Nanobody design against the chaperone Skp

The target is the chaperone protein Skp from an unclassified Buttiauxella, possibly one domain of it: MNKRTVLPLMAVLLGSMLISGCNDSPANKPKIRFVDIDRVLKESGLAEQKTSHLKAVHESLLLGAEKAKANYNTLSKDKRQQAMAADAQMLNMQWRAEQQTANQLVLKAVKESAENWMKSGDVAAILPMQSALAVAAEGDITTDIAAQLKNKKVVFNELPQMTLKSDTVDVKKEPKKAK

The starting binder is this nanobody, with both chains numbered sequentially: QVQLVESGGGLVQAGDSLRLSCAASGRGFSRYSMGWFRQALGKEREFVAVIVGDLGLTYYTDSVKGRFTISRDNAKNTVYLQMNSLKPEDTAVYYCARTGEKDTITVLYYYDYSYWGQGTQVTVSS

Folding the sequences together gives this model.
Amino acid sequence: MNKRTVLPLMAVLLGSMLISGCNDSPANKPKIRFVDIDRVLKESGLAEQKTSHLKAVHESLLLGAEKAKANYNTLSKDKRQQAMAADAQMLNMQWRAEQQTANQLVLKAVKESAENWMKSGDVAAILPMQSALAVAAEGDITTDIAAQLKNKKVVFNELPQMTLKSDTVDVKKEPKKAK
Amino acid sequence: QVQLVESGGGLVQAGDSLRLSCAASGRGFSRYSMGWFRQALGKEREFVAVIVGDLGLTYYTDSVKGRFTISRDNAKNTVYLQMNSLKPEDTAVYYCARTGEKDTITVLYYYDYSYWGQGTQVTVSS
């Protein structure tokens, strides 16, 4: 008895049911995609832009702290300690706020790029890579999003100019004009 | 808890070089700022150099700029101070220090630091 008679009948029945199921079309199924946000930030250069901006912020705040330090010697010992503690608190709060804002701006750029990418396809959602245990290669759009952002320039806030309590001794008096 | 252990001090002649090391324990080493301070006999402890958290910015007191270099090896939890062109005025006990909180801006003064090593003596003879 040849082996061909039994195999074709079973394969045809199973193949027909599988083919019918597959003809319910990818166009009717929601597509989900995943992005590794950290890789996007690194590969797009956005992480470097954020770091470069934050280095400039840090230098500006530290320069402000040094200007305030020059004025502490005009204070009594107790007032000096109070001014130093208050200034440190304000500077650290500003520094943390600047880091948060810079991070939000680069993440906004990634989100906008992902939204733009969704318009070019039939995609219902884009999720962070860490939300999935495993992702098929076609579901991972990290490289595509990074490529869209390759030439993106993020506009960060202007560098901070802190006027600290001890720094307010400075003179902004207009000279009295003769005549 | 956090422990800082300096090494590499010694007696040298003016013009010589030394490299100080500070081994740190604890988690998140790279996110804290690490500083070197020194205290000469009869003087207050003064700032020498700092390497800032994840940014890796470095700041130096004016008297050591161009001669001293601070660096960090995050894999070894170690900060270094390379001291070139040493002068008798550099004679002091050198202390390693770490900030108490991550992501702090104030790093130039001894009161900005919460954890300290025991110190290592550097003596520079004429």
């Amino acid at each position: 008895m040849n082996k061909r008679t039994v195999l074709p009948l079973m394969a045809v029945l199973l193949g027909s049911m599988l083919i019918s199921g597959c003809n319910d079309s990818p166009a009717n199924k929601p597509k989900i995609r995943f992005v590794d946000i950290d890789r996007v930030l690194k590969e797009s250069g956005l992480a470097e832009q954020k770091t470069s901006h934050l280095k400039a912020v840090h230098e500006s705040l530290l320069l402000g702290a040094e200007k305030a330090k020059a004025n502490y010697n005009t204070l009594s010992k107790d007032k000096r300690q109070q001014a130093m503690a208050a200034d440190a608190q304000m500077l650290n709060m500003q520094w943390r706020a600047e880091q948060q804002t810079a991070n939000q701006l680069v993440l906004k750029a990634v989100k906008e790029s992902a939204e733009n990418w969704m318009k070019s396809g039939d995609v219902a959602a884009i999720l962070p890579m860490q939300s999935a245990l495993a992702v098929a290669a076609e579901g991972d759009i990290t490289t595509d999003i990074a490529a869209q952002l390759k030439n993106k320039k993020v506009v960060f806030n202007e560098l901070p100019q802190m006027t600290l309590k001890s720094d307010t001794v400075d003179v902004k008096k207009e000279p009295k004009k003769a005549k | 808890q956090v422990q800082l252990v300096e090494s590499g001090g010694g007696l040298v002649q003016a013009g010589d070089s030394l490299r100080l090391s500070c081994a740190a324990s604890g988690r998140g080493f790279s996110r804290y700022s690490m500083g070197w301070f020194r205290q000469a006999l009869g003087k207050e402890r003064e700032f020498v150099a700092v390497i800032v958290g994840d940014l890796g910015l470095t700041y130096y007191t004016d008297s050591v700029k161009g001669r001293f270099t601070i660096s960090r090896d995050n894999a070894k939890n170690t900060v270094y101070l390379q001291m070139n062109s040493l002068k008798p005025e550099d004679t002091a006990v050198y202390y390693c220090a770490r900030t108490g909180e991550k992501d702090t801006i104030t790093v130039l003064y001894y009161y900005d630091y919460s954890y300290w090593g025991q110190g290592t003596q550097v003596t520079v003879s004429s």

The structures here are models, so every effect on binding is a prediction rather than a measurement.

The first design carries p.Gly100Ser and is predicted to bind better than the starting nanobody. Neither glycine nor serine at this CDR3 position holds a steady contact with Skp. Further along the loop, binder Thr104 gains a backbone hydrogen bond to target His58 and packs against target Asn92, while binder Ile105 trades its packing on Asn92 for target Leu62. Serine is less flexible than glycine and may help set the loop's shape. This becomes the working design.

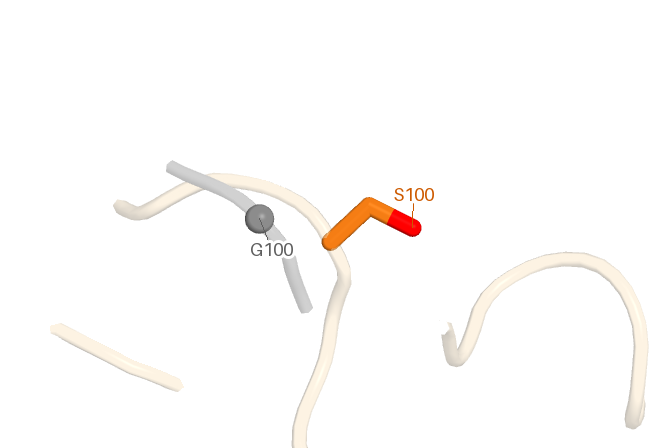
Close-up of p.Gly100Ser, with no target residue near enough to draw; in these views the old side chain is gray, the new one orange and target residues blue. Dashes in these pictures mark polar contacts in a single prediction; a bond that most other predictions lack is treated as absent in the text.

With p.Leu55Arg + p.Leu108Arg, the result is a large predicted loss. In the working design, CDR2 Leu55 lies against target Leu54, Lys55 and Trp95, and CDR3 Leu108 against target Leu62 and Glu66. The mutant cannot be placed reliably on Skp. A positive charge at binder position 55 may suit its largely hydrophobic surroundings and the nearby lysine poorly, but the two mutations are not separated. The pair is dropped.

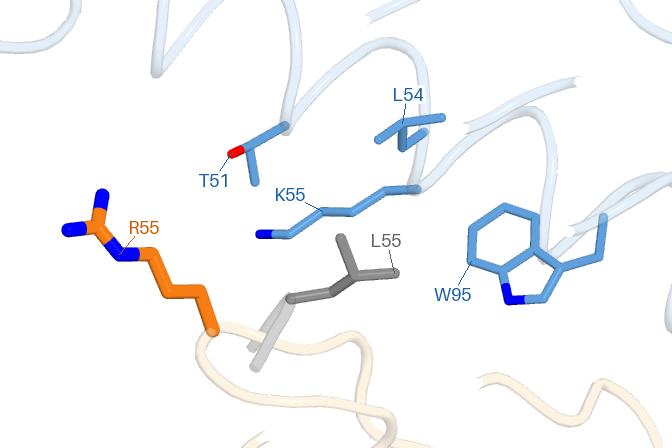
The p.Leu55Arg mutation overlaid on the earlier pose, with target Thr51, Leu54, Lys55 and Trp95.

The design with p.Tyr59Asn is predicted to bind far worse. Tyr59, in CDR2, hydrogen bonds to target His58 and rests against His58, Glu59 and Leu62. With asparagine, no dependable binding arrangement emerges. Asparagine can form hydrogen bonds too, but it probably lacks the reach and broad ring surface needed to cover this stretch of helix. Tyrosine stays.

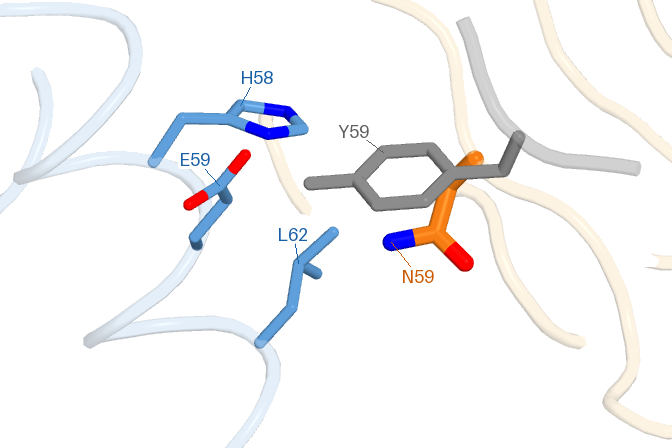
Close-up of p.Tyr59Asn with target His58, Glu59 and Leu62.

Introducing p.Leu108Tyr gives a large predicted loss. The tyrosine packs against target Leu62 and Glu66, as the leucine does, but the nanobody shifts, and its Thr104 loses both the backbone hydrogen bond to target His58 and the packing on target Asn92. The rigid ring may fit only by displacing the rest of CDR3. The working design is unchanged.

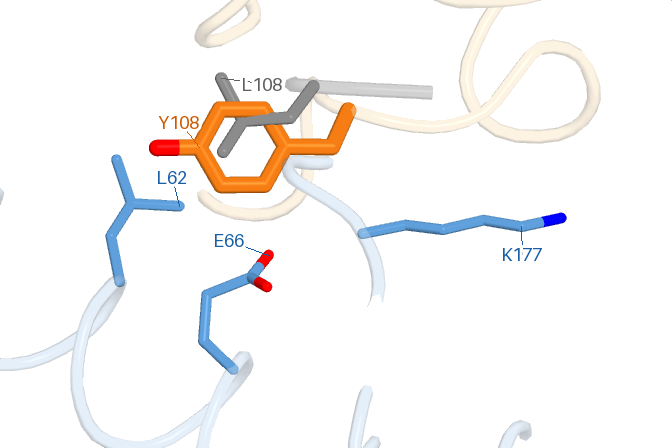
Close-up of p.Leu108Tyr with target Leu62, Glu66 and Lys177.

The combination p.Ile105Arg + p.Thr106Ser + p.Tyr111Leu, all in CDR3, is predicted to bind much worse. Binder Ile105 normally nestles among target His58, Leu61, Leu62, Leu91 and Trp95, with its backbone hydrogen bonded to Asn92. Binder Thr106 grazes target Leu62 and Ala65, and binder Tyr111 leans on target Met84. The mutant's position on Skp is uncertain. Burying a charge in the hydrophobic pocket around residue 105 is a plausible cause, though the other mutations may contribute. None is kept.

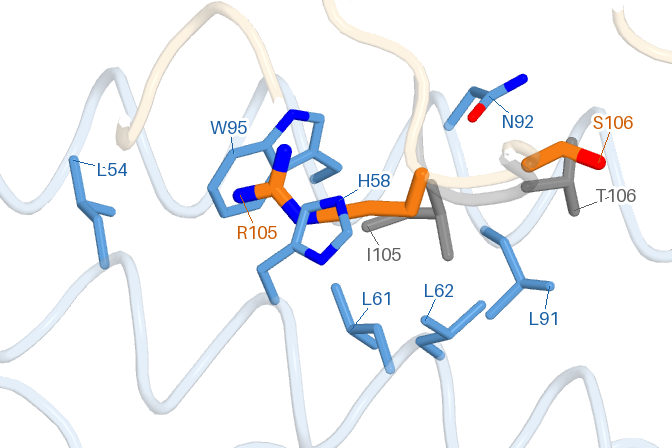
The p.Ile105Arg and p.Thr106Ser mutations overlaid on the earlier pose, with target residues including His58, Leu61, Leu62, Leu91 and Trp95.

In CDR2, p.Leu57Arg + p.Tyr59Val brings a predicted loss. The arginine retains the leucine's packing on target Lys55, Glu59 and His58 and adds a hydrogen bond to the histidine, which binder Leu55 now also touches. The valine, however, only brushes target Leu62, giving up the tyrosine's hydrogen bond and broad packing. Binder Thr104 also loses its bond to target His58. The new contacts seem not to make up for the missing ring, and the pair is set aside.

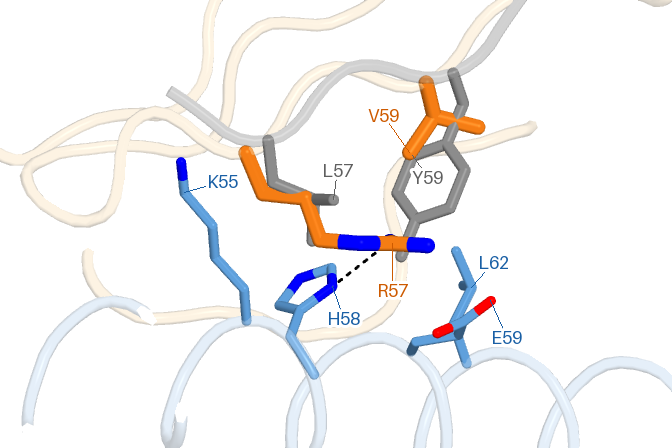
Close-up of p.Leu57Arg + p.Tyr59Val with target Lys55, His58, Glu59 and Leu62.

For p.Asp103Glu + p.Tyr110Ser, predicted binding is about the same. Binder Asp103 lies loosely near target Asn92, Trp95, Arg96 and Gln99, whereas the glutamate keeps the charge and makes a backbone hydrogen bond to Trp95. Serine at 110 gives up the tyrosine's faint contact with target Lys179, and the nanobody shifts. These modest changes may be unimportant or may offset each other. Neither is carried forward.

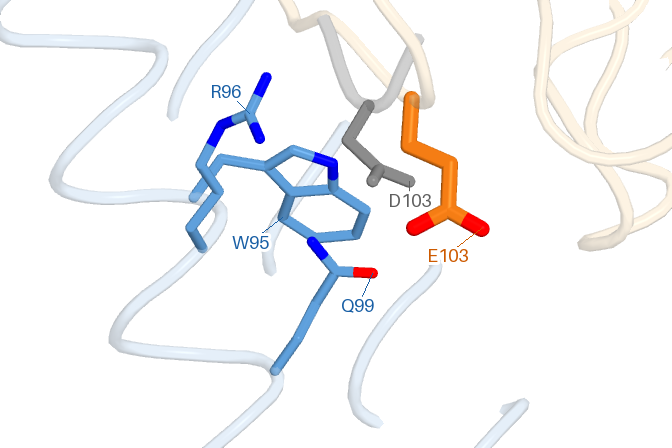
Close-up of p.Asp103Glu with target Trp95, Arg96 and Gln99.

The pair p.Leu55Val + p.Tyr109Arg leaves predicted binding essentially unchanged. Valine still packs against target Leu54 and Trp95 but no longer reaches Lys55. In CDR3, Tyr109 hydrogen bonds to target Glu66 and packs on Glu66, Lys69 and Ala178. Arginine forms a salt bridge with Glu66, at the price of sitting near the positive Lys69.

The nanobody also moves. Its Leu57 gains packing on target Leu54 and Trp95, and its Thr58 a backbone hydrogen bond to target Lys55. Meanwhile binder Glu101 loses a salt bridge with target Arg96, and binder Thr104 loses its hold on target His58 and Asn92. The trade appears even, and the working design stands.

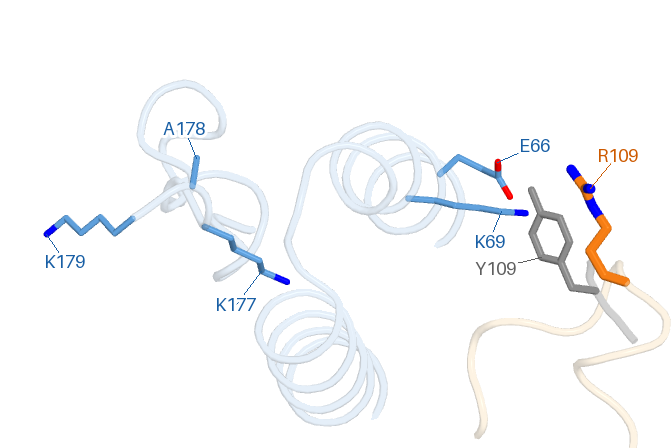
Close-up of p.Tyr109Arg with target Glu66, Lys69, Lys177, Ala178 and Lys179.

A large predicted loss follows p.Val52Gln + p.Leu57Lys + p.Glu101Asp. Beforehand, CDR2 Val52 packs against target His58, binder Leu57 covers target Lys55, His58 and Glu59, and CDR3 Glu101 pairs with target Arg96. The mutant has no convincing placement. The longer, polar glutamine could crowd the histidine, and the new lysine could repel target Lys55, but the cause remains unresolved. All are discarded.

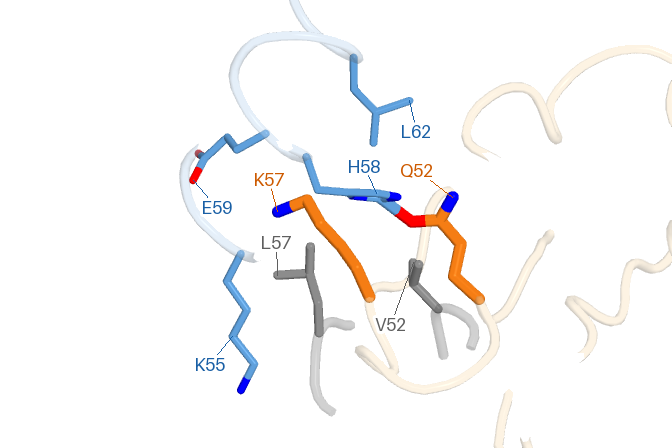
Close-up of p.Val52Gln and p.Leu57Lys with target Lys55, His58, Glu59 and Leu62.

The design carrying p.Asp103Gly + p.Thr106Lys + p.Leu108Ile is predicted to bind far worse. Binder Asp103 and Thr106 touch Skp only lightly, while binder Leu108 packs on target Leu62 and Glu66. The mutant yields no trustworthy complex, and the old contacts do little to explain why. Glycine may loosen CDR3, or isoleucine's branching near the backbone may alter its shape. The working design is retained.

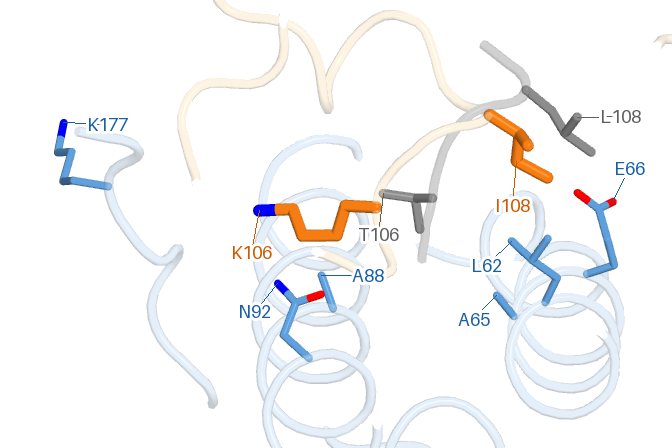
Close-up of p.Thr106Lys and p.Leu108Ile with target residues including Leu62, Ala65, Glu66 and Ala88.

With p.Leu57Ser + p.Tyr109Asn, the nanobody is predicted to bind better. Serine gives up the leucine's packing and just skims target Lys55, while neighboring binder Leu55 gains contact with target His58. Asparagine replaces the tyrosine's hydrogen bond to target Glu66 with one to Lys69, against which it still packs. A small neutral amide may suit these opposite charges, though neither mutation can be credited alone. The gain comes despite losing the salt bridge from binder Glu101 to target Arg96, suggesting that it is dispensable. Both mutations join the working design.

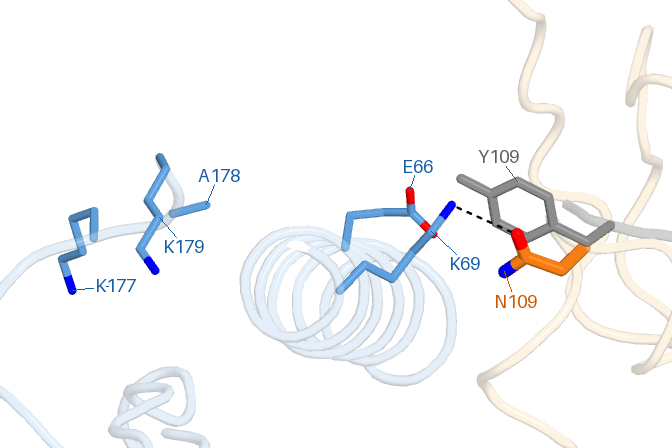
Close-up of p.Tyr109Asn with target Glu66, Lys69, Lys177, Ala178 and Lys179.

Adding p.Val52Thr + p.Asp103His produces a large predicted loss. Threonine packs on target His58 as valine does, but the histidine at 103 makes only glancing contact with target Trp95, where the aspartate now has a backbone hydrogen bond. Binder Thr104 and Ile105 gain contacts with target Asn92. Against that, binder Tyr59 loses its packing on target Glu59, and binder Thr104 and Asn109 lose their hydrogen bonds to target His58 and Lys69. The bulkier histidine may unsettle CDR3, although the threonine could share responsibility. Neither is adopted.

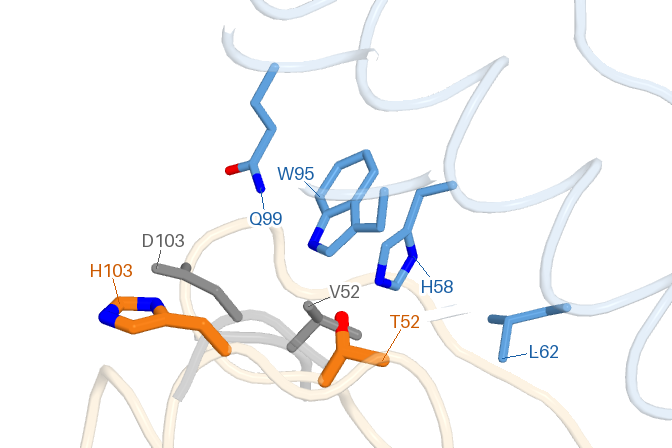
Close-up of p.Val52Thr + p.Asp103His with target His58, Leu62, Trp95 and Gln99.

The mutations p.Tyr59Ser + p.Tyr111Arg give a design predicted to bind much worse. Serine cannot reproduce the tyrosine's hydrogen bond and packing at target His58, and only grazes target Leu62 and Glu66. Arginine at 111 leaves target Met84 and finds no lasting partner. The nanobody shifts, gaining packing between its Ile105 and target Asn92 but losing the hydrogen bonds from its Thr104 and Asn109. As with asparagine and valine, a small residue at binder position 59 seems a poor substitute for the ring. Both tyrosines stay.

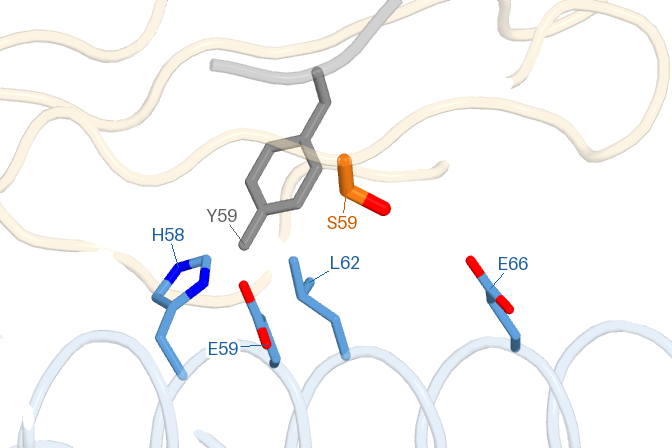
Close-up of p.Tyr59Ser with target His58, Glu59, Leu62 and Glu66.

Combining p.Ile105Val + p.Thr106Arg + p.Leu108Arg gives a predicted gain. Valine no longer reaches target His58, but keeps the hydrophobic packing on target Leu61, Leu62, Leu91 and Trp95 and the backbone hydrogen bond to Asn92. Where binder Thr106 merely brushes target Leu91, arginine lies along Ala65 and Leu91 and hydrogen bonds to the backbone of Met84. Arginine at 108 preserves the packing on target Leu62 and Glu66.

The added reach at 106 is an attractive explanation, but it is not tested alone. Since arginine is tolerated at 108 here, p.Leu55Arg becomes the likelier cause of the earlier predicted loss with that pair. The working design takes all three mutations.

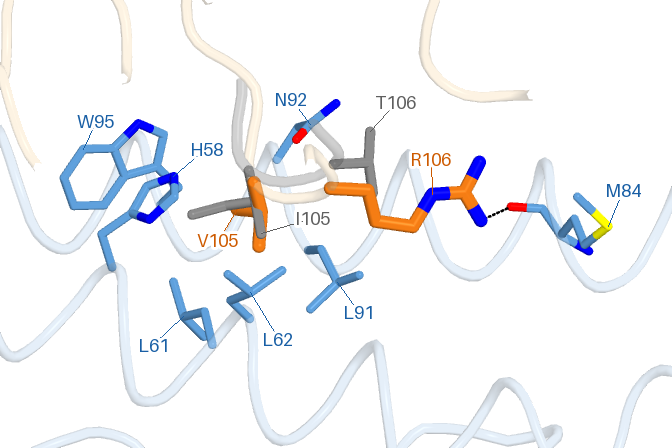
Close-up of p.Ile105Val and p.Thr106Arg with target residues including Leu61, Leu62, Met84, Leu91 and Trp95.

For p.Val52Arg + p.Ser57Gly + p.Asn109Gln, the predicted loss is large. In the working design, binder Val52 packs on target His58, Ser57 lightly touches target Lys55, and Asn109 now hydrogen bonds to both target Glu66 and Lys69. The mutant cannot be positioned with confidence. Arginine may be too large for the valine's place, and the longer glutamine may misalign the amide, but their effects cannot be told apart. The set is dropped.

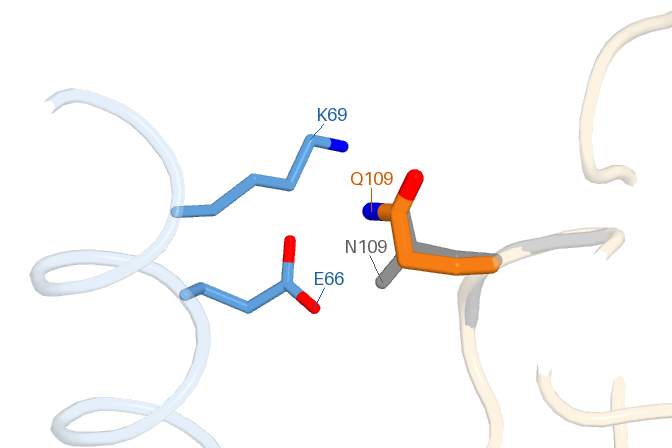
The p.Asn109Gln mutation overlaid on the earlier pose, with target Glu66 and Lys69.

The design with p.Asp103His + p.Arg106Ile is predicted to bind far worse. Binder Asp103 now hydrogen bonds to target Trp95 and Gln99, and histidine reduces this to loose contact. Isoleucine packs on target Ala65, Ala88 and Leu91 but has no polar tip to bond with the Met84 backbone. Binder Thr104 and Val107 also lose their packing on target Asn92 and Leu62, respectively. Hydrophobic contact apparently does not replace the lost hydrogen bonds, and neither mutation is kept.

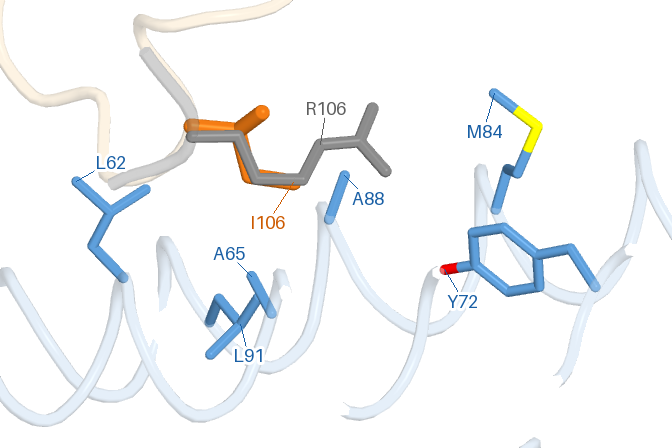
Close-up of p.Arg106Ile with target Leu62, Ala65, Tyr72, Met84, Ala88 and Leu91.

The best design overall carries p.Leu57Ser + p.Gly100Ser + p.Ile105Val + p.Thr106Arg + p.Leu108Arg + p.Tyr109Asn. It is predicted to bind far better than the starting nanobody, with a confidently modeled interface.

Its sequence is: QVQLVESGGGLVQAGDSLRLSCAASGRGFSRYSMGWFRQALGKEREFVAVIVGDLGSTYYTDSVKGRFTISRDNAKNTVYLQMNSLKPEDTAVYYCARTSEKDTVRVRNYYDYSYWGQGTQVTVSS

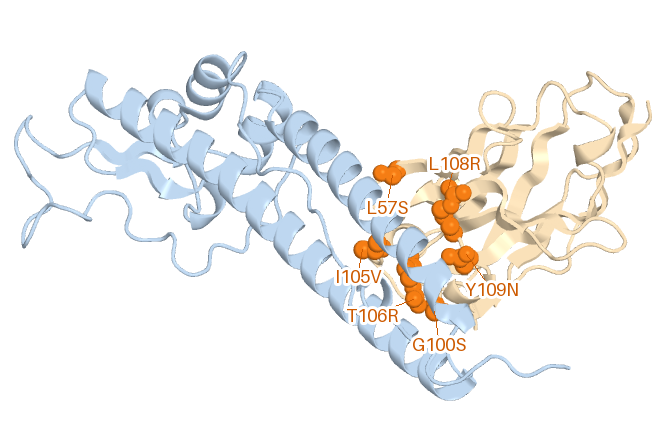
The whole final complex, with the target pale blue, the binder pale orange and side chains that differ from the start as orange spheres.

On this helical face of Skp, the predictions favor a hydrophobic center bordered by hydrogen bonds. Binder position 105 suits valine or isoleucine against target Leu61, Leu62, Leu91 and Trp95, and position 55 suits leucine or valine against target Leu54 and Trp95. Target His58 is best served by binder Tyr59, Val52 and the backbone of Thr104, with serine at 100 possibly supporting the loop.

At the edges, the predictions favor an acidic residue at binder position 103 near target Trp95 and Gln99, arginine at 106 reaching the target Met84 backbone, and Tyr111 resting on that methionine. Leucine or arginine fits at 108 along target Leu62 and Glu66, asparagine at 109 bridges target Glu66 and Lys69, and position 57 can be as small as serine.

The clearest changes to avoid are p.Tyr59Asn and p.Leu108Tyr, each a large predicted loss on its own. Evidence from combined mutations also argues against other small residues at binder position 59, arginine at 55 or 105, histidine at 103, and polar replacements for Val52.